# Substitutions in a minibinder against a hemerythrin-like domain-containing protein

The target was a bacterial hemerythrin-like domain-containing protein.

Target sequence: MPAFLFCSAQNLCKFFNSKIINGVRMKRSEYLVPLSWEHHSALVNANRIKLGVENKAPLSVIQEFVEYIWEHDLLPHFEREEEVILSREEADKIPTDIKERTLAEHQEFSTLFDQILQTAEEAEKKKLLKRFADLLVAHVRFEESEFFPSVEKEFSQEALKEIGKELKERHVPACFTWEPPFWKQ

Starting binder sequence: NLPELTPEQRELLAQMLEQYDEVKEEYEELFKRQADDSPDDRKWFEWYFEMFVQRKEAMKRVLEKLEA

Folding the sequences together gives this model.
């Protein structure tokens, strides 16, 4: 039986998040905002993992959190970037090194996740958890600083609108509740 | 055009706003930890954090309209 629950009002979170996502102003294309919003959750969750390790929370508790965010948040996020953006002909215009880094880091996350699941030794699991969190921060920065601007530069407004519709429909709303709050002392 | 919310749904929206305040502090803590090593990282996080602030303000305005 899972010892923790996703936000008890997840459906209401989804409702309100969908009602206000388009009201958020920033210098990101409105059509990429759903992905950029998911990056805020990723940064918060990366910090929670690092604090959990530093605060010596039980590694099994931290691992349960990582399993949840991987399945619910990160893997679907990576799949949308690949399937909605990188699958398009317009992606041929994105610099090759940016595309290769995006895909390589998505694969590195999958490898780290599998290693976290399979590793029984606590010292090694700590290192993998910290590596996972550090990669997550670096990956978000890379995508916000290089990948998303390249998409915004090379994709037409019509193409951006098309991907925006698909991304908005598939958006996972932020719900920041988690029990136990293992990152707190 | 906001849907009518039950008292339970209004209470939940208020709880969501509290969670956003708590998460804001976590994000600022992450921000300080990352920014200590690089002024360019600090500027990036400050720029990016503004989206989070705007979303919280939008949620607050929705709740205020429902209470009016």
């Amino acid at each position: 039986m899972p010892a923790f629950l996703f936000c008890s009002a997840q459906n209401l979170c989804k409702f309100f998040n969908s009602k206000i996502i388009n009201g958020v102003r920033m210098k990101r294309s409105e059509y990429l905002v759903p992905l950029s919003w998911e990056h805020h959750s990723a940064l918060v969750n990366a910090n929670r993992i690092k604090l959990g390790v530093e605060n010596k929370a039980p590694l099994s508790v931290i691992q349960e959190f990582v399993e949840y965010i991987w399945e619910h948040d990160l893997l679907p996020h990576f799949e949308r970037e690949e399937e909605v953006i990188l699958s398009r002909e317009e992606a041929d215009k994105i610099p090759t090194d940016i595309k290769e880094r995006t895909l390589a880091e998505h694969q590195e996350f999958s490898t780290l996740f599998d290693q976290i699941l399979q590793t029984a030794e606590e010292a090694e699991k700590k290192k993998l958890l910290k590596r996972f969190a550090d990669l997550l921060v670096a990956h978000v920065r890379f995508e916000e600083s290089e990948f998303f601007p390249s998409v915004e530069k090379e994709f037409s407004q019509e193409a951006l609108k098309e991907i925006g519709k698909e991304l908005k429909e598939r958006h996972v709303p932020a719900c920041f509740t988690w029990e136990p709050p293992f990152w707190k002392q | 055009n906001l849907p009518e919310l039950t008292p339970e749904q209004r209470e939940l929206l208020a709880q969501m706003l509290e969670q956003y305040d708590e998460v804001k502090e976590e994000y600022e803590e992450l921000f300080k930890r990352q920014a200590d090593d690089s002024p360019d990282d600090r500027k990036w996080f400050e720029w990016y954090f503004e989206m989070f602030v705007q979303r919280k303000e939008a949620m607050k305005r929705v709740l205020e309209k429902l209470e009016a």

None of these binders was made or assayed, and all structures and outcomes are computed predictions.

## Trial 1: W47Y/M51E/R55K

W47Y/M51E/R55K was a predicted setback relative to the starting design, which remained the parent. On the binder's second helix, Trp47 had lain against target Met26 and Lys27, Met51 against a patch including target Trp37 and His40, and Arg55 had hydrogen-bonded to target Asn17. The variant could not be placed reliably on the target, so no single substitution could be blamed.

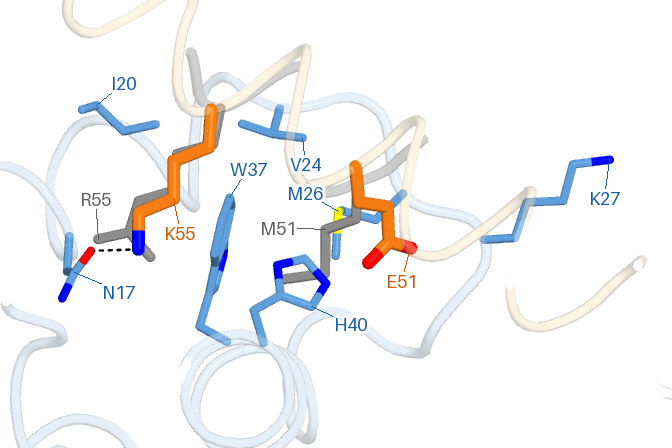
R55K and M51E near target Asn17, Met26, Trp37 and His40, with old side chains gray, new ones orange and target residues blue. The close-ups each come from a single predicted structure, whose polar contacts are dashed; some don't hold up in repeat predictions, and the text doesn't count them.

## Trial 2: R33M/D40Q

Carrying R33M/D40Q, the modelled complex appeared less stable than the parent's, and the variant was dropped. Binder Arg33, on helix 1, had formed a salt bridge with target Glu54 while lying near target Lys50, and binder Asp40, on helix 2, had grazed target Arg141. Removing both charges may have cost electrostatic attraction, but no dependable binding geometry emerged to confirm this.

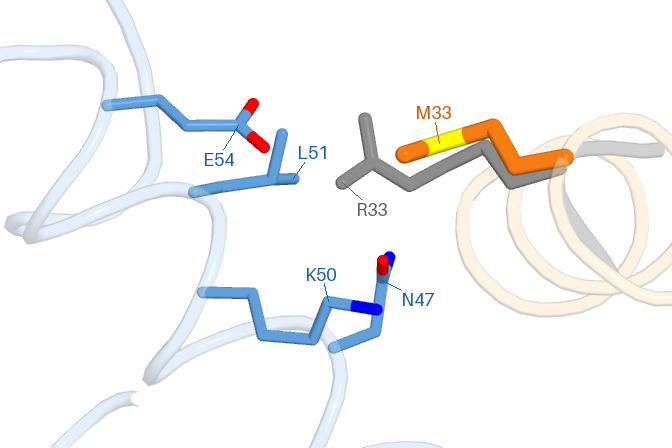
R33M with target Asn47, Lys50, Leu51 and Glu54.

## Trial 3: L5F

Against the target, the L5F variant was predicted to perform on par with the parent. Leu5, in a binder loop, had only brushed target Phe16, whereas phenylalanine rested against target Phe15 and Phe16. The added aromatic contact brought no evident benefit and was not retained.

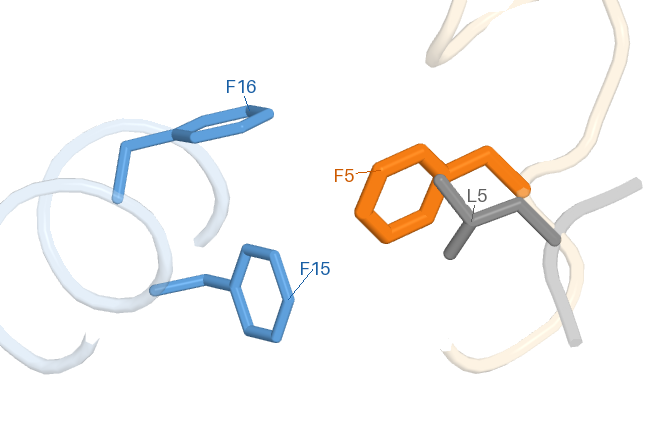
L5F with target Phe15 and Phe16.

## Trial 4: M16I/F45K/F52M

Under M16I/F45K/F52M, predicted affinity went down, and the parent was kept. On binder helix 1, Met16 had contacted target Cys13. On helix 2, Phe45 had skimmed target Leu43 and Val137, and Phe52 had met target Trp37, His40 and Phe176. A charge beside nonpolar residues or the loss of aromatic rings could have been responsible, but the variant's placement was too uncertain to tell.

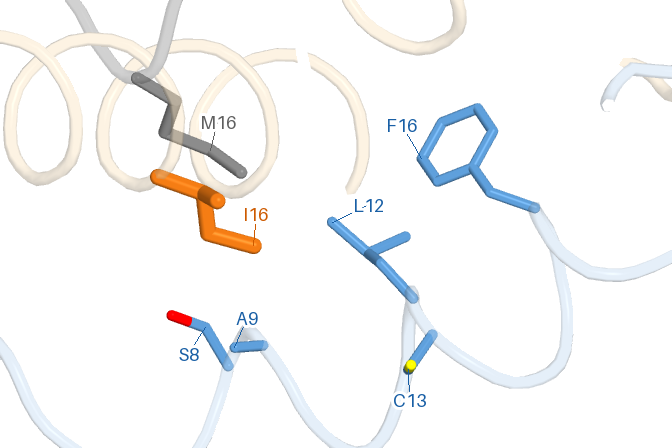
M16I with target Ala9, Leu12, Cys13 and Phe16.

## Trial 5: M16Q/Y48M/M51E

For M16Q/Y48M/M51E, the computed binding verdict was strongly favorable, and the variant became the parent. Binder Met48 kept the tyrosine's packing against target His40, Leu43 and Glu144 without its hydrogen bonds. Binder Glu51 retained only target Met26 and His40 from the methionine's broader patch, and binder position 16 exchanged target Cys13 for light contact with Leu12, Pro173 and Ala174.

The binder also shifted, gaining hydrogen bonds from its Gln19 to the backbone of target Phe176 and from its Tyr20 to target Trp37. This reseating may explain the large gain, although no substitution could be credited alone.

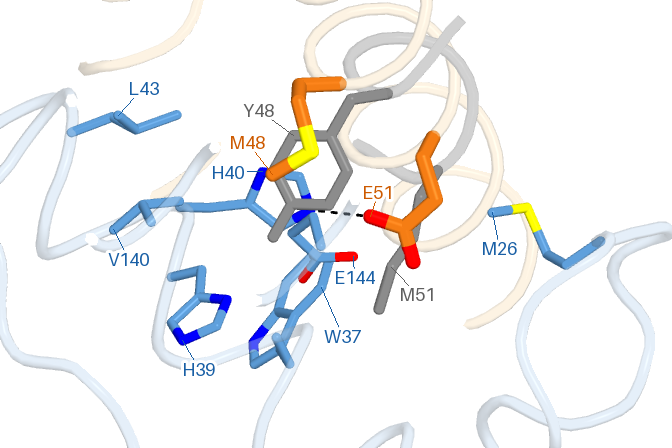
Y48M and M51E with target Met26, His40, Leu43 and Glu144.

## Trial 6: E4M/E51K

E4M/E51K amounted to a predicted setback and was discarded. Binder loop position 4 made no lasting target contact before or after. Binder Lys51 added a salt bridge to target Glu144 and a hydrogen bond to target Ser36, but approached the positive target Arg28. Binder Arg33 also neared target Lys50, and the hydrogen bonds from binder Gln19 and Tyr20 disappeared. Repulsion and lost contacts plausibly outweighed the new bonds.

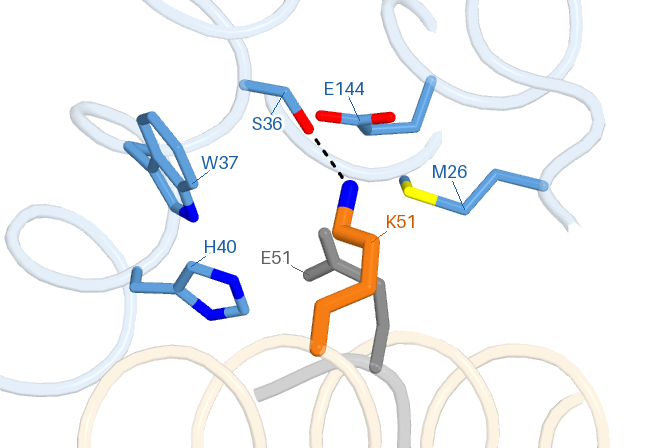
E51K with target Met26, Ser36, His40 and Glu144.

## Trial 7: L30I/W44F/F45W

With L30I/W44F/F45W, the modelled complex appeared more stable than the parent's, and all three substitutions were carried forward. On binder helix 1, Ile30 added target Val44 to the leucine's contacts with Leu43 and Asn47. On helix 2, the smaller Phe44 kept target Arg141 and Glu144 but released Leu43 and Val140, while the larger Trp45 reached target Arg141 as well as Leu43 and Val137. The binder moved, and the redistributed bulk may have fitted this partly nonpolar surface better.

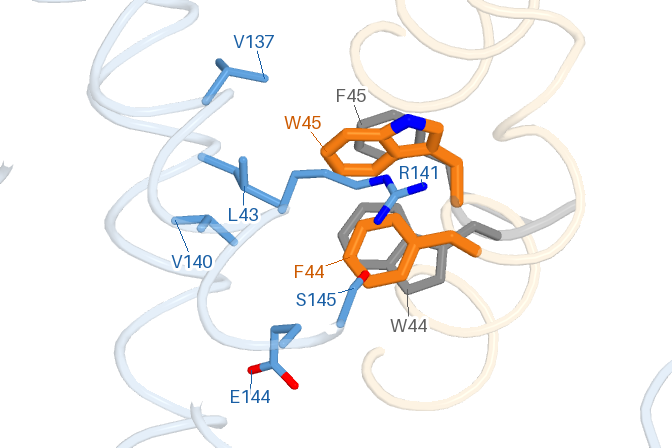
W44F and F45W with target Leu43, Val137, Arg141 and Glu144, the old binder superposed on the new pose.

## Trial 8: R55K

The R55K variant was predicted to perform on par with the parent and was not adopted. Either side chain lay against target Trp37, suggesting that both long, basic residues suited this ring. As the binder shifted, its Glu26 gained packing against target Arg48 and its Tyr20 lost the hydrogen bond to target Trp37.

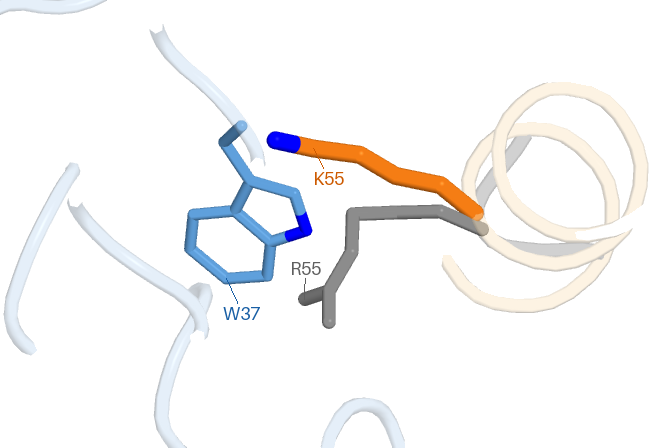
R55K with target Trp37, the old binder superposed on the new pose.

## Trial 9: Q9T/Q19R/Q34L/V62I

Under Q9T/Q19R/Q34L/V62I, expected affinity fell, leaving the parent unchanged. Binder Arg19 still touched target Phe176 but lacked the glutamine's hydrogen bond to that backbone and its contact with target Cys175. Elsewhere in the repositioned binder, residue 9 stayed unengaged, residue 34 remained marginal, and Ile62 newly reached target Phe15. A poorer hold on the target loop was a plausible cause, though Q19R was not tried alone.

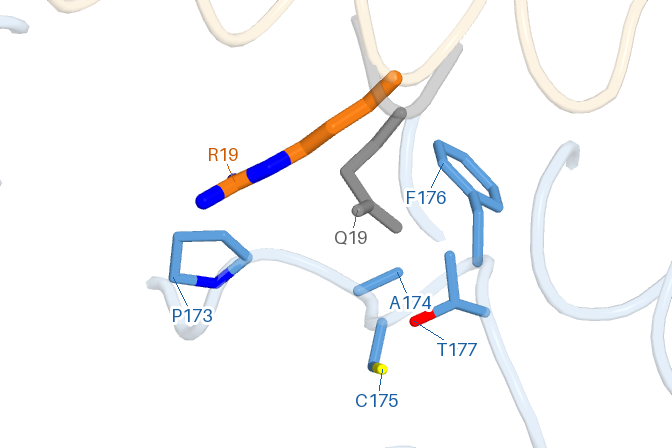
Q19R with target Pro173 through Thr177.

## Trial 10: R10K/D36K/W47Y/L66A

The predicted binding verdict on R10K/D36K/W47Y/L66A was favorable, making this variant the parent. Binder positions 10, 36 and 66 had no persistent target contact in either form. Binder Tyr47 kept the tryptophan's packing against target Met26 but lost the hydrogen bond to that backbone and the contacts with target Phe16 and Arg28.

In the shifted complex, binder Phe44 and Met48 regained target Leu43, and Phe44 also reached target Val140, while binder Gln16 and Gln19 gave up some loop contacts. Better nonpolar packing may have more than offset these losses.

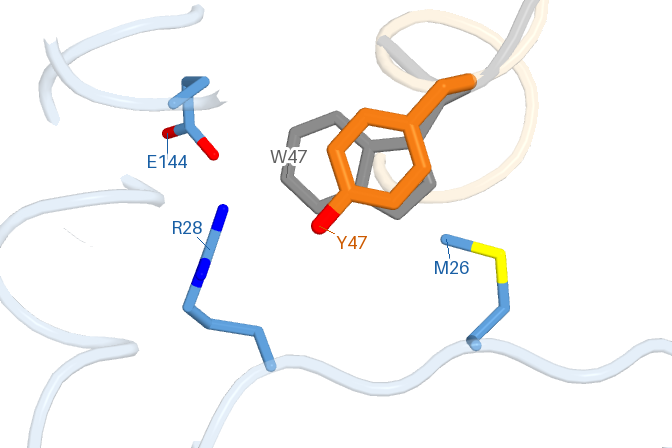
W47Y with target Met26, Arg28 and Glu144, the old binder superposed on the new pose.

## Trial 11: E4S/L12F/Y20L

E4S/L12F/Y20L was computed to be a neutral change and was not kept. Binder position 4 remained free, and Phe12 on helix 1 acquired a contact with target Leu5. Binder Leu20 preserved the tyrosine's packing against target Trp37 and Phe176 without the hydrogen bond to Trp37, suggesting that this bond was dispensable.

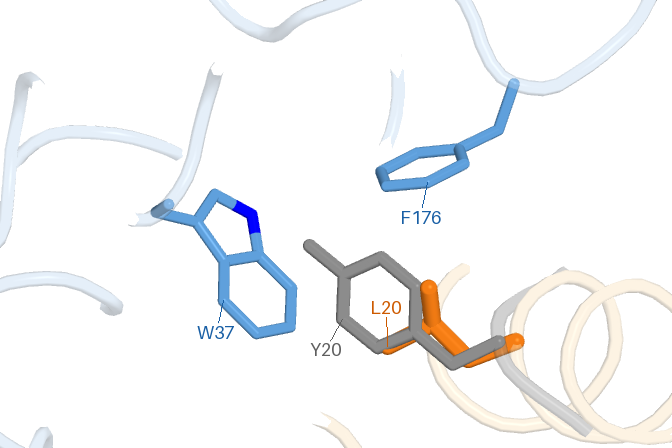
Y20L with target Trp37 and Phe176.

## Trial 12: L13A/Y20K/Q54R/M59I

Carrying L13A/Y20K/Q54R/M59I, the predicted complex appeared less stable, so the parent stood. Binder position 13 lost target Leu12 and Phe15, position 54 lost target Met26, and position 59 kept target Trp37 but lost Phe15. Binder Lys20 hydrogen-bonded to target Ser41 instead of Trp37, bringing a charge beside target Trp37 and Phe176. The binder shifted, and its Gln19 lost the bond to the target backbone. Both this loss and the thinner packing may have contributed.

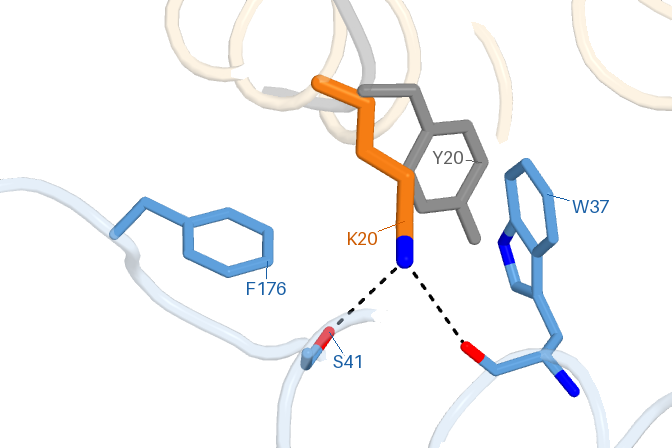
Y20K with target Trp37, Ser41 and Phe176, the old binder superposed on the new pose.

## Trial 13: E46T

Against the target, the E46T variant was predicted to outperform the parent, which it replaced. Neither residue at this helix 2 position contacted the target consistently. The binder moved, its Glu26 gaining a hydrogen bond to target Trp183 and its Tyr27 leaving target Leu43. These contacts did not clearly explain the gain.

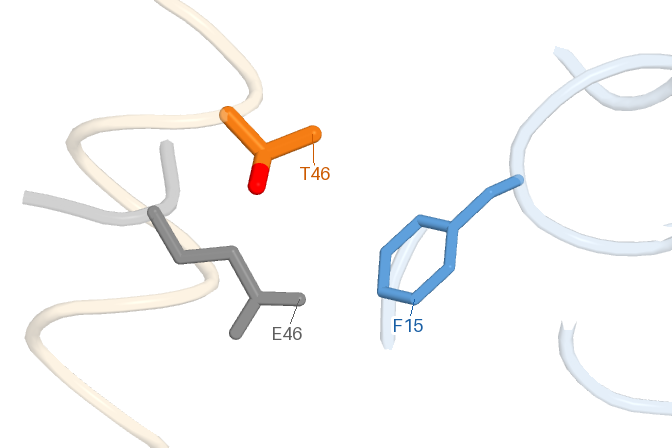
E46T with target Phe15.

## Trial 14: D41T

Under D41T, predicted affinity held steady, and Asp41 was retained on binder helix 2. Threonine replaced the salt bridge to target Arg141 with a hydrogen bond, so a neutral polar partner may have sufficed. The accompanying shift added contacts with target Phe15 and Phe16 but removed others with target Met26, Val137 and Arg141.

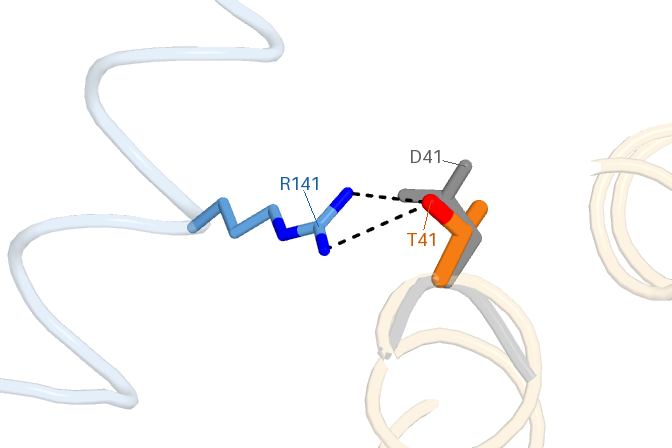
D41T with target Arg141, the old binder superposed on the new pose.

## Trial 15: Q9E/V53L

For Q9E/V53L, the computed binding verdict was favorable, and both substitutions were kept. Neither binder position 9, on helix 1, nor 53, on helix 2, engaged the target steadily before or after. With another shift, binder Gln16 gained target Ala174, binder Tyr20 left target Trp37, and binder Met48 left target His40. The contacts offered no clear reason for the improvement.

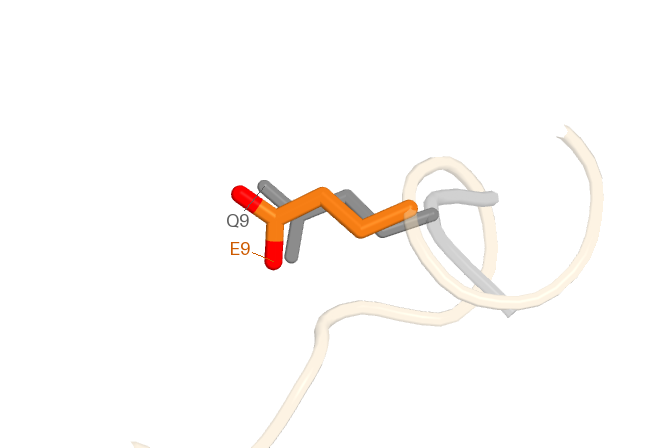
Q9E, with the old binder superposed on the new pose and no target residue near enough to draw.

## The design with all retained substitutions

The best design came from trial 15 and carried Q9E/R10K/M16Q/L30I/D36K/W44F/F45W/E46T/W47Y/Y48M/M51E/V53L/L66A. It was predicted to bind far better than the starting design, with a confidently modelled interface.

Final binder sequence: NLPELTPEEKELLAQQLEQYDEVKEEYEEIFKRQAKDSPDDRKFWTYMFEEFLQRKEAMKRVLEKAEA

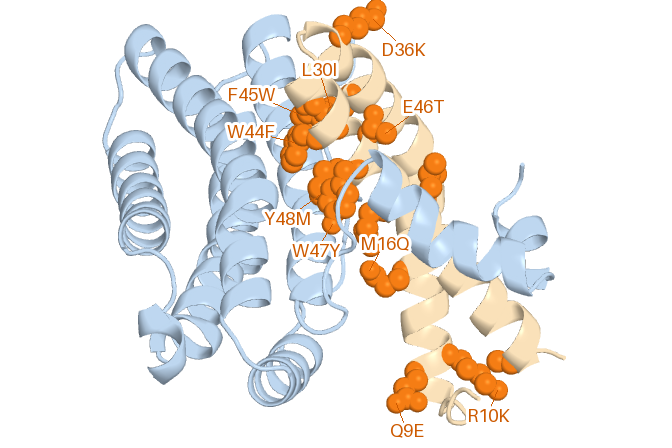
The whole final complex, with the target pale blue, the binder pale orange and side chains that differ from the start as orange spheres.

## What the predictions favored

The predictions favored a nonpolar core on the target helices. Aromatic Phe44 and Trp45 and flexible Met48 of the binder together covered target Leu43, Val137 and Val140, while the binder's branched Val23 and Ile30 met target Val44. Binder Tyr27, Glu51 and Phe52 surrounded target His40, the first two forming hydrogen bonds.

Polar side chains secured the edges. Binder Gln16, Gln19 and Glu22 hydrogen-bonded to the target loop from Ala174 to Thr177, and binder Glu26 and Asp41 paired with target Arg48 and Arg141, respectively. The binder tolerated threonine at 41, lysine at 55 and, alongside other substitutions, leucine at 20.

The predictions disfavored variants with lysine at binder position 20, 45 or 51, arginine at 19, or neutral residues at both 33 and 40, although none of these substitutions was isolated. Every variant that lost the bond from binder Gln19 to the target Phe176 backbone fared worse, whereas the bond from binder Tyr20 to target Trp37 was expendable. Some gains came from positions without direct contact, suggesting that the seating of the whole binder mattered alongside its individual contacts.